# Binder variants against a DUF3806 domain-containing protein from Amnibacterium

Target sequence: MPGVRGVPRSDEVIRRFFAGERRGVTGRRLERLEHAERDLLACLDEHASLVLTEQELALLALERQFDAEHAAARVAQADAVLLLLPLFLEESQWQGLEYEDRVLRIRLAEPLAYGIARLPELRGPEAGAAVWTVEATVEHAVWMLRQEREAMRRH

Starting minibinder sequence: GREEAIERFEELAEEHEDLVEQLDPDLQRKARKHFKGLEDRFAEIIEIEDDEEFFKAMNKNILILKAFIRLVKNDIRRVRADDDD

Backbone model:
């Protein structure tokens, strides 16, 4: 059982993170958190081939036959989340999401990335580099939202 | 194979360096600092004997390098957009 020996699985990290974010949250804000969690899990399914080995992809195929829902997150180790966060944020910008959904996802990305990068099994130059990609992606996404707001004010 | 993955990393590394030269000096230093970490890791990865372990580590290193390239391109676009204002 590879996951028992070290790195937590992606689904464990995602569900734990969002459980923390949901504490005391209700209504529309809760719906946005749940939507963000589902989309992040879906991002792993969509981009599994970028982060899984051939052996893990074979396990994923078997896992999908058993239960297709969020199967990639059950197979992938936690670093897959860190590696895919930049793509998740980029995709969130053009999916027709409301402004509040986009802001929320931007705000969630760095705390999630930092939590993963602090895992003892993942520390090192690779984790630091991956965190920097998340930070820079967040900075770019904030700049994009600022440009949109400035354009709307000119009307 | 191994050689194909090594060539892929080296091609991306060349593309990254060409793009980094277009950044302002402060960001060049940051980009090169993080890239050195990937280079050091690359040197370790090529010594890995187990194929599964090799491809897992190399694919991860390549994915991070691809993200670096996207970041550099985004920064170049941002600077050019600010200059046009």
């Amino acid at each position: 059982m590879p996951g028992v020996r070290g790195v937590p699985r992606s689904d464990e990290v995602i569900r734990r993170f969002f459980a923390g974010e949901r504490r005391g949250v209700t209504g529309r804000r809760l719906e946005r958190l749940e939507h963000a969690e589902r989309d992040l899990l879906a991002c792993l399914d969509e981009h599994a081939s970028l982060v899984l080995t051939e052996q893990e992809l074979a396990l994923l195929a078997l896992e999908r036959q058993f239960d297709a829902e969020h199967a990639a997150a059950r197979v992938a180790q936690a670093d897959a989340v860190l590696l895919l966060l930049p793509l998740f944020l980029e995709e969130s910008q053009w999916q027709g999401l409301e402004y509040e959904d986009r802001v929320l996802r931007i705000r969630l990305a760095e705390p999630l990335a930092y939590g993963i990068a602090r895992l003892p099994e993942l520390r090192g130059p690779e984790a630091g580099a991956a965190v920097w990609t998340v930070e820079a992606t967040v900075e770019h996404a904030v700049w994009m939202l600022r440009q949109e707001r400035e354009a709307m004010r000119r009307h | 194979g191994r050689e194909e993955a090594i060539e892929r990393f080296e091609e991306l590394a060349e593309e990254h360096e060409d793009l980094v030269e277009q950044l302002d000096p402060d960001l060049q230093r940051k980009a090169r600092k993080h890239f050195k970490g990937l280079e050091d890791r690359f040197a370790e990865i090529i010594e890995i004997e187990d194929d599964e372990e090799f491809f897992k580590a190399m694919n991860k290193n390549i994915l991070i390098l691809k993200a670096f390239i996207r970041l550099v391109k985004n920064d170049i676009r941002r600077v050019r957009a600010d200059d046009d204002d």

All structures and binding outcomes here were computed, and none was measured in an experiment.

## The Trp132 surface and the Leu83 patch

The predicted affinity conferred by H34V trailed that of the starting design, which remained the current lead. His34, on binder helix 2, had rested against target Trp132, whereas with valine no reliable bound arrangement was found. A short, branched side chain may have been a poor substitute for a ring beside the indole.

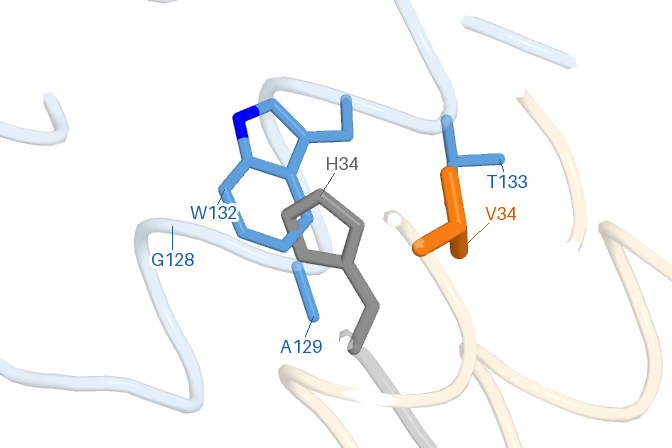
H34V near target Ala129 and Trp132, with the old side chain in gray, the new one in orange and target residues in blue. Here and below, any dashes link polar atoms that lie close in one sampled model; a bond that most other predictions lack is treated as absent in the text.

The L63Y variant gained predicted affinity and became the current lead. On binder helix 3, Leu63 had touched target Leu50 and Leu83. Tyrosine kept both, reached target Val51 and hydrogen bonded to the Leu83 backbone, while binder Lys60 gained a salt bridge to target Glu126. The phenol probably suited this nonpolar patch and its exposed backbone.

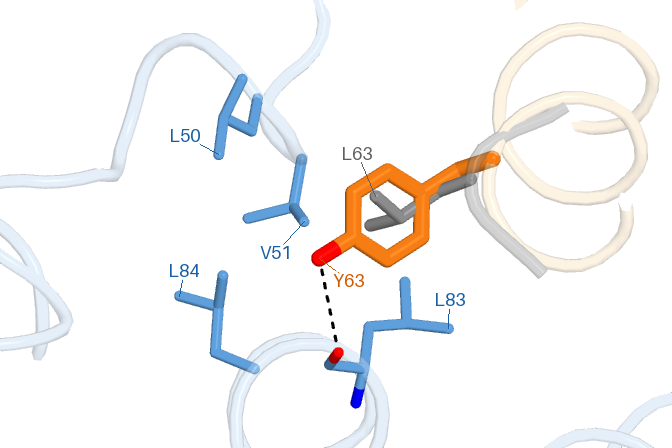
L63Y beside target Leu50, Val51 and Leu83.

## The target helix from Trp132 to Trp143

According to the prediction, the R78W variant bound far worse than the current lead. Arg78, on binder helix 3, had lain against target Trp143. Tryptophan kept that contact, reached target Met144 and hydrogen bonded to target His140. However, binder Ala81 left Trp143 and the bridge from binder Lys60 to target Glu126 broke, suggesting that the bulky ring shifted the helix.

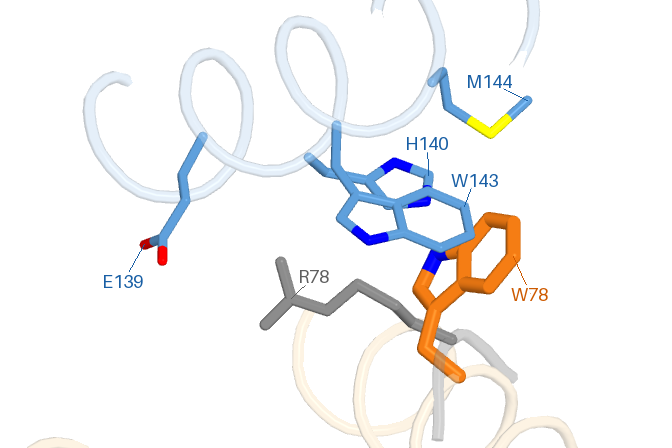
R78W with target His140, Trp143 and Met144.

For the A67N variant, the modeled strength of binding shrank. Both alanine and asparagine at this helix 3 position touched target Thr133. The amide gained no hydrogen bond to the target in this variant, so it may have given up water without compensation.

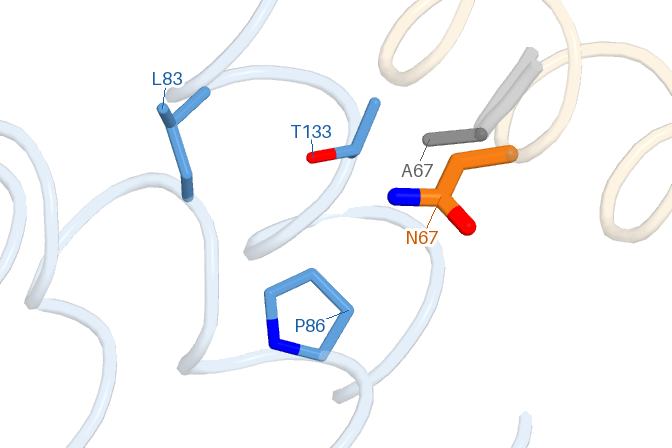
A67N among target Leu83, Pro86 and Thr133.

The computed affinity with H34M fell far short of the current lead's. Methionine met target Trp132 just as histidine had, so the contacts did not explain the drop. Together with the valine result, it hinted that histidine's flat, polar ring mattered.

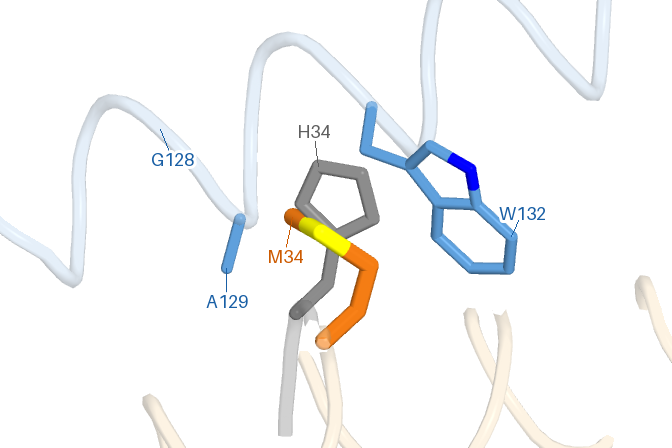
H34M next to target Gly128, Ala129 and Trp132.

## The Leu83 patch and the Thr53 loop

The Y63W variant lost predicted affinity. Tryptophan reproduced tyrosine's contacts with target Leu50, Val51 and Leu83, including the backbone hydrogen bond, and binder Glu52 now touched target Gln55. The contacts offered no clear cause, though the larger ring may have fitted less comfortably.

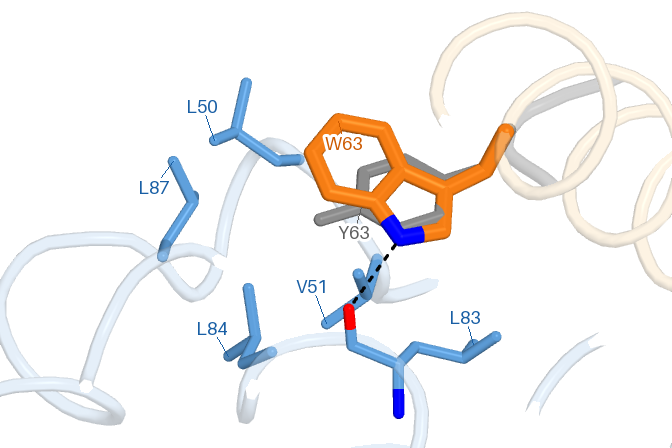
Y63W with target Leu50, Val51, Leu83 and Leu87.

The variant combining F55E, K56R and Y63L, all on helix 3, was predicted to bind better than the current lead and replaced it. Binder Phe55 had made no lasting target contact, but Glu55 met target Thr53 and hydrogen bonded to the backbone of target Glu54, despite their like charges. Binder Arg56 kept lysine's contact with Thr53, reached target Gln77 and formed a salt bridge with target Glu56.

The restored Leu63 touched only target Leu83, without the hydrogen bond. On binder helix 2, His34 gained target Gly128, and Asp40 and Arg41 gained target Pro125. The new polar contacts may have outweighed the loss of tyrosine, but no single change could be credited.

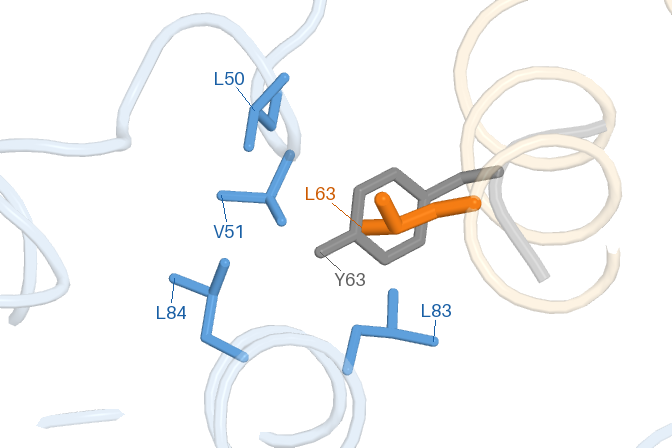
Y63L beside target Leu50, Val51 and Leu83.

## Around Pro125, Glu126 and Thr133

With D40A, the expected strength of binding declined. Alanine lost the contact that binder Asp40 had made with target Pro125, and binder His34 came away from target Gly128. The aspartate may have helped to seat helix 2.

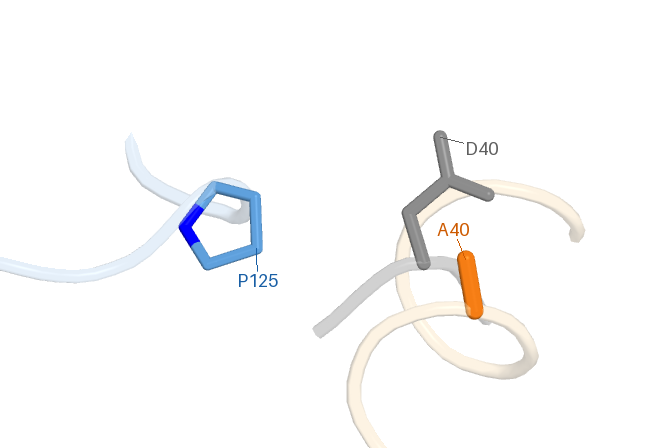
D40A opposite target Pro125.

The predicted affinity conferred by L38Y, R56N and K60F trailed the current lead's by a wide margin, and the complex could not be modeled with confidence. Binder Leu38 had touched target Glu126 and Ala129, Arg56 had paired with target Glu56, and Lys60 had bridged target Asp79 and Glu126. Lost charge pairing and crowding by the new rings were both plausible causes, but could not be separated.

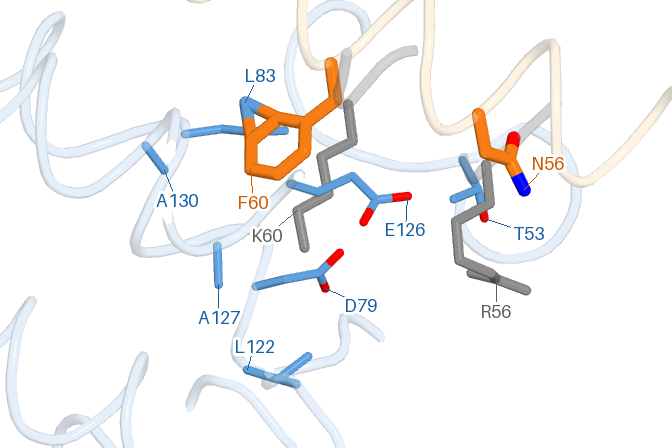
K60F and R56N with target Thr53, Asp79, Leu83 and Glu126.

The variant carrying R41E and F68G lost modeled affinity. Binder Arg41 had lain against target Pro125 and Glu126, and glutamate put a like charge beside the latter. Glycine gave up the contacts of binder Phe68 with target Ala129, Trp132 and Thr133. Binder His34 gained a hydrogen bond to Trp132, but both it and Leu38 left Ala129. Repulsion, lost nonpolar packing or both could have been responsible.

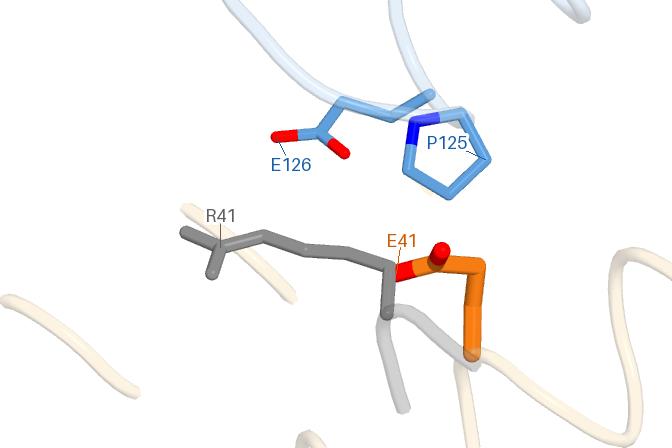
R41E near target Pro125 and Glu126.

According to the prediction, the variant with A31F and A67N bound better than the current lead, and both changes were carried forward. Phe31, on binder helix 2, offered target Trp132 a ring where alanine had offered a methyl group. Binder Asn67 kept target Thr133, added target Pro86 and this time hydrogen bonded to the backbone of target Leu83. Since A67N alone had fared worse earlier, the gain may have come from Phe31, from a better seated amide in this background, or from both.

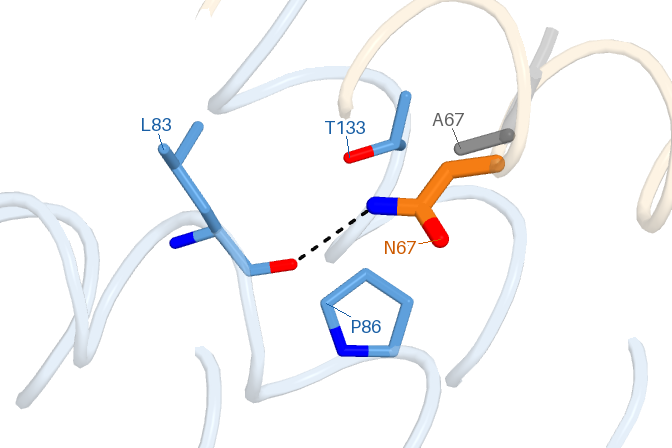
A67N with target Leu83, Pro86 and Thr133.

For the variant with R41E and L71K, the computed strength of binding shrank sharply. Binder Glu41 replaced a salt bridge to target Glu126 with opposing negative charges, and binder Asp40 and Glu44 left target Pro125. On helix 3, Leu71 had covered target Thr133, Ala136 and Thr137, while lysine reached only Ala136. Both new charges were probably ill suited to their surroundings, though neither was tested alone.

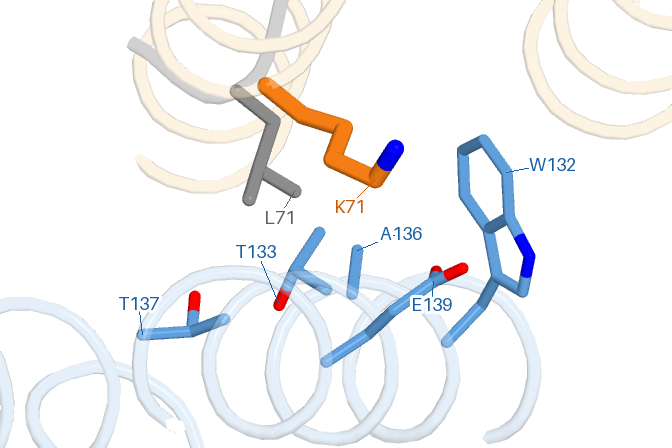
L71K facing target Thr133, Ala136 and Thr137.

## The rim of the interface

The predicted affinity conferred by N74Q roughly equaled that of the current lead, which kept Asn74. Either amide on helix 3 rested against target His140, so the extra length seemed to add nothing.

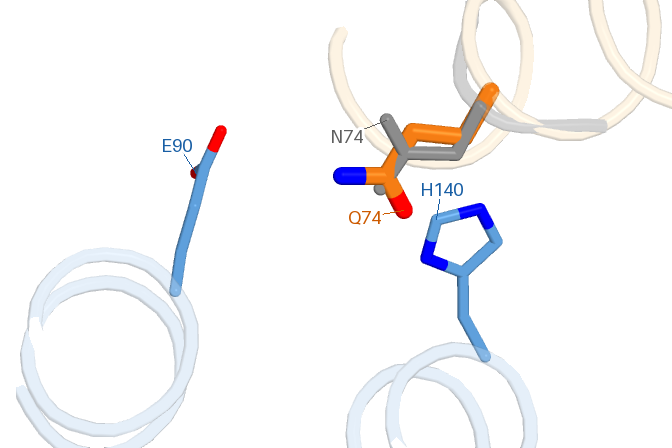
N74Q near target Glu90 and His140.

The variant with G37K and R70T kept about the same modeled affinity and was not adopted. Binder Gly37 had only grazed target Pro125 and Glu126, whereas lysine lay against Pro125 and Ala129. Binder Arg70 had touched target Leu87 and paired with target Glu90, which threonine merely brushed. Binder Asp40 and Glu44 also left Pro125. Gains and losses may have canceled, or each may have been small.

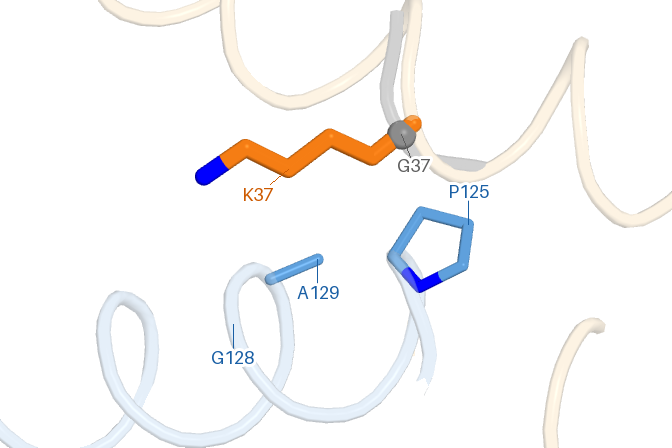
G37K beside target Pro125, Gly128 and Ala129.

The K30Q variant was predicted to bind much like the current lead, so Lys30 stayed. Both side chains on helix 2 only skimmed target Trp132, which probably left little to gain or lose.

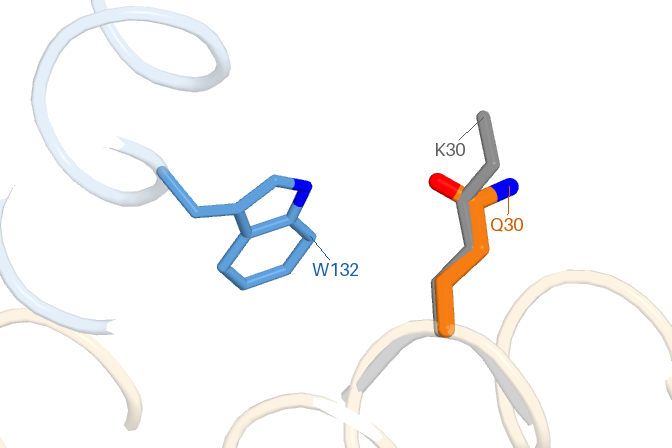
K30Q next to target Trp132.

For the N74Y variant, the expected strength of binding persisted, and the current lead stood. Tyrosine kept the contact with target His140 and added a hydrogen bond to target Glu90, perhaps worth little in competition with water.

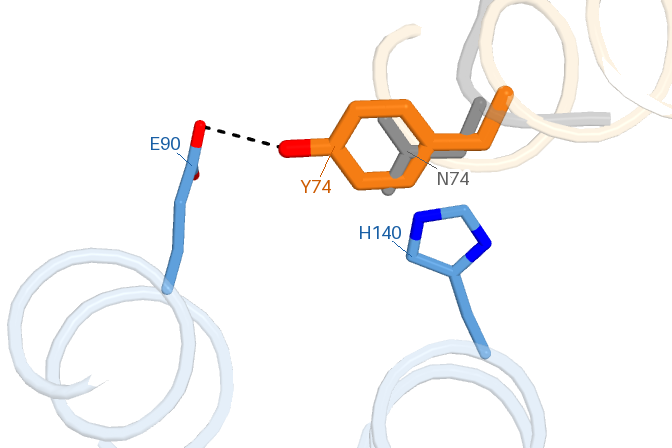
N74Y with target Glu90 and His140.

The computed affinity with R41K about matched that of the current lead, which retained arginine. Lysine still touched target Pro125 and Glu126 but lacked the salt bridge, suggesting that this pairing was dispensable when packing and positive charge remained.

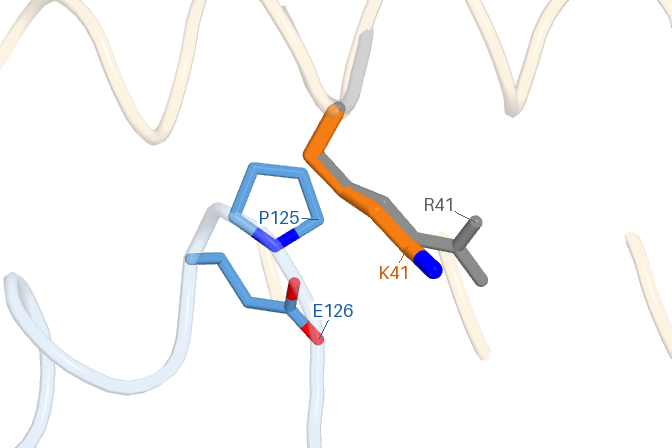
R41K opposite target Pro125 and Glu126.

## The whole interface

The best design carried A31F, F55E, K56R and A67N, with position 63 back at leucine. It was predicted to bind far better than the start, and its interface was modeled with confidence.

Final sequence: GREEAIERFEELAEEHEDLVEQLDPDLQRKFRKHFKGLEDRFAEIIEIEDDEEFERAMNKNILILKNFIRLVKNDIRRVRADDDD

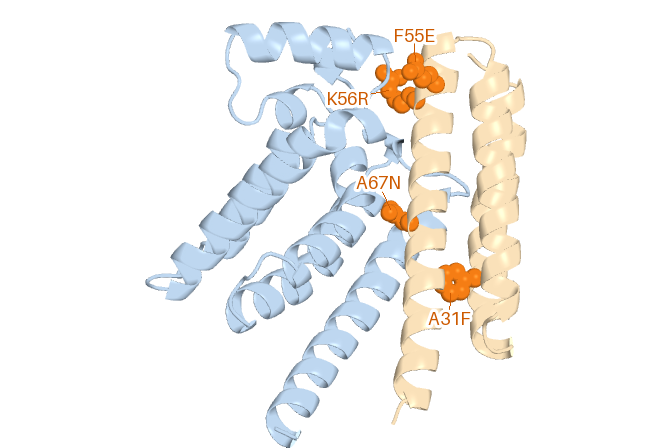
The final complex, with the target in pale blue, the binder in pale orange and side chains that differ from the start as orange spheres.

The predictions favored a nonpolar core on binder helix 3, with Leu63, Ile64, Phe68 and Leu71 covering target Leu50, Leu83 and the helix face from Ala129 to Thr137. Tyrosine at 63 outperformed leucine and tryptophan in single changes, although it was not tried in the final background. Beside target Trp132, the preferred design had rings at binder His34 and Phe31.

Around that core, the predictions favored positive binder residues near target acids: Arg56 at Glu56, Lys60 at Asp79 and Glu126, and arginine or lysine at position 41 beside Glu126. Binder Asp40 was worth keeping against target Pro125. Binder Glu55 and Asn67 supplied hydrogen bonds to the target backbone, but like Phe31 and Arg56 they were favored only as parts of combined changes. Positions 30 and 74 tolerated the replacements tried, as did 37 and 70 together.

The predictions argued against valine or methionine at binder position 34, tryptophan in place of Arg78, and an amide at 67 without a hydrogen bond partner. They also disfavored combinations that placed an acid at 41, removed the positive charges at 56 and 60, or stripped nonpolar packing from 68 or 71.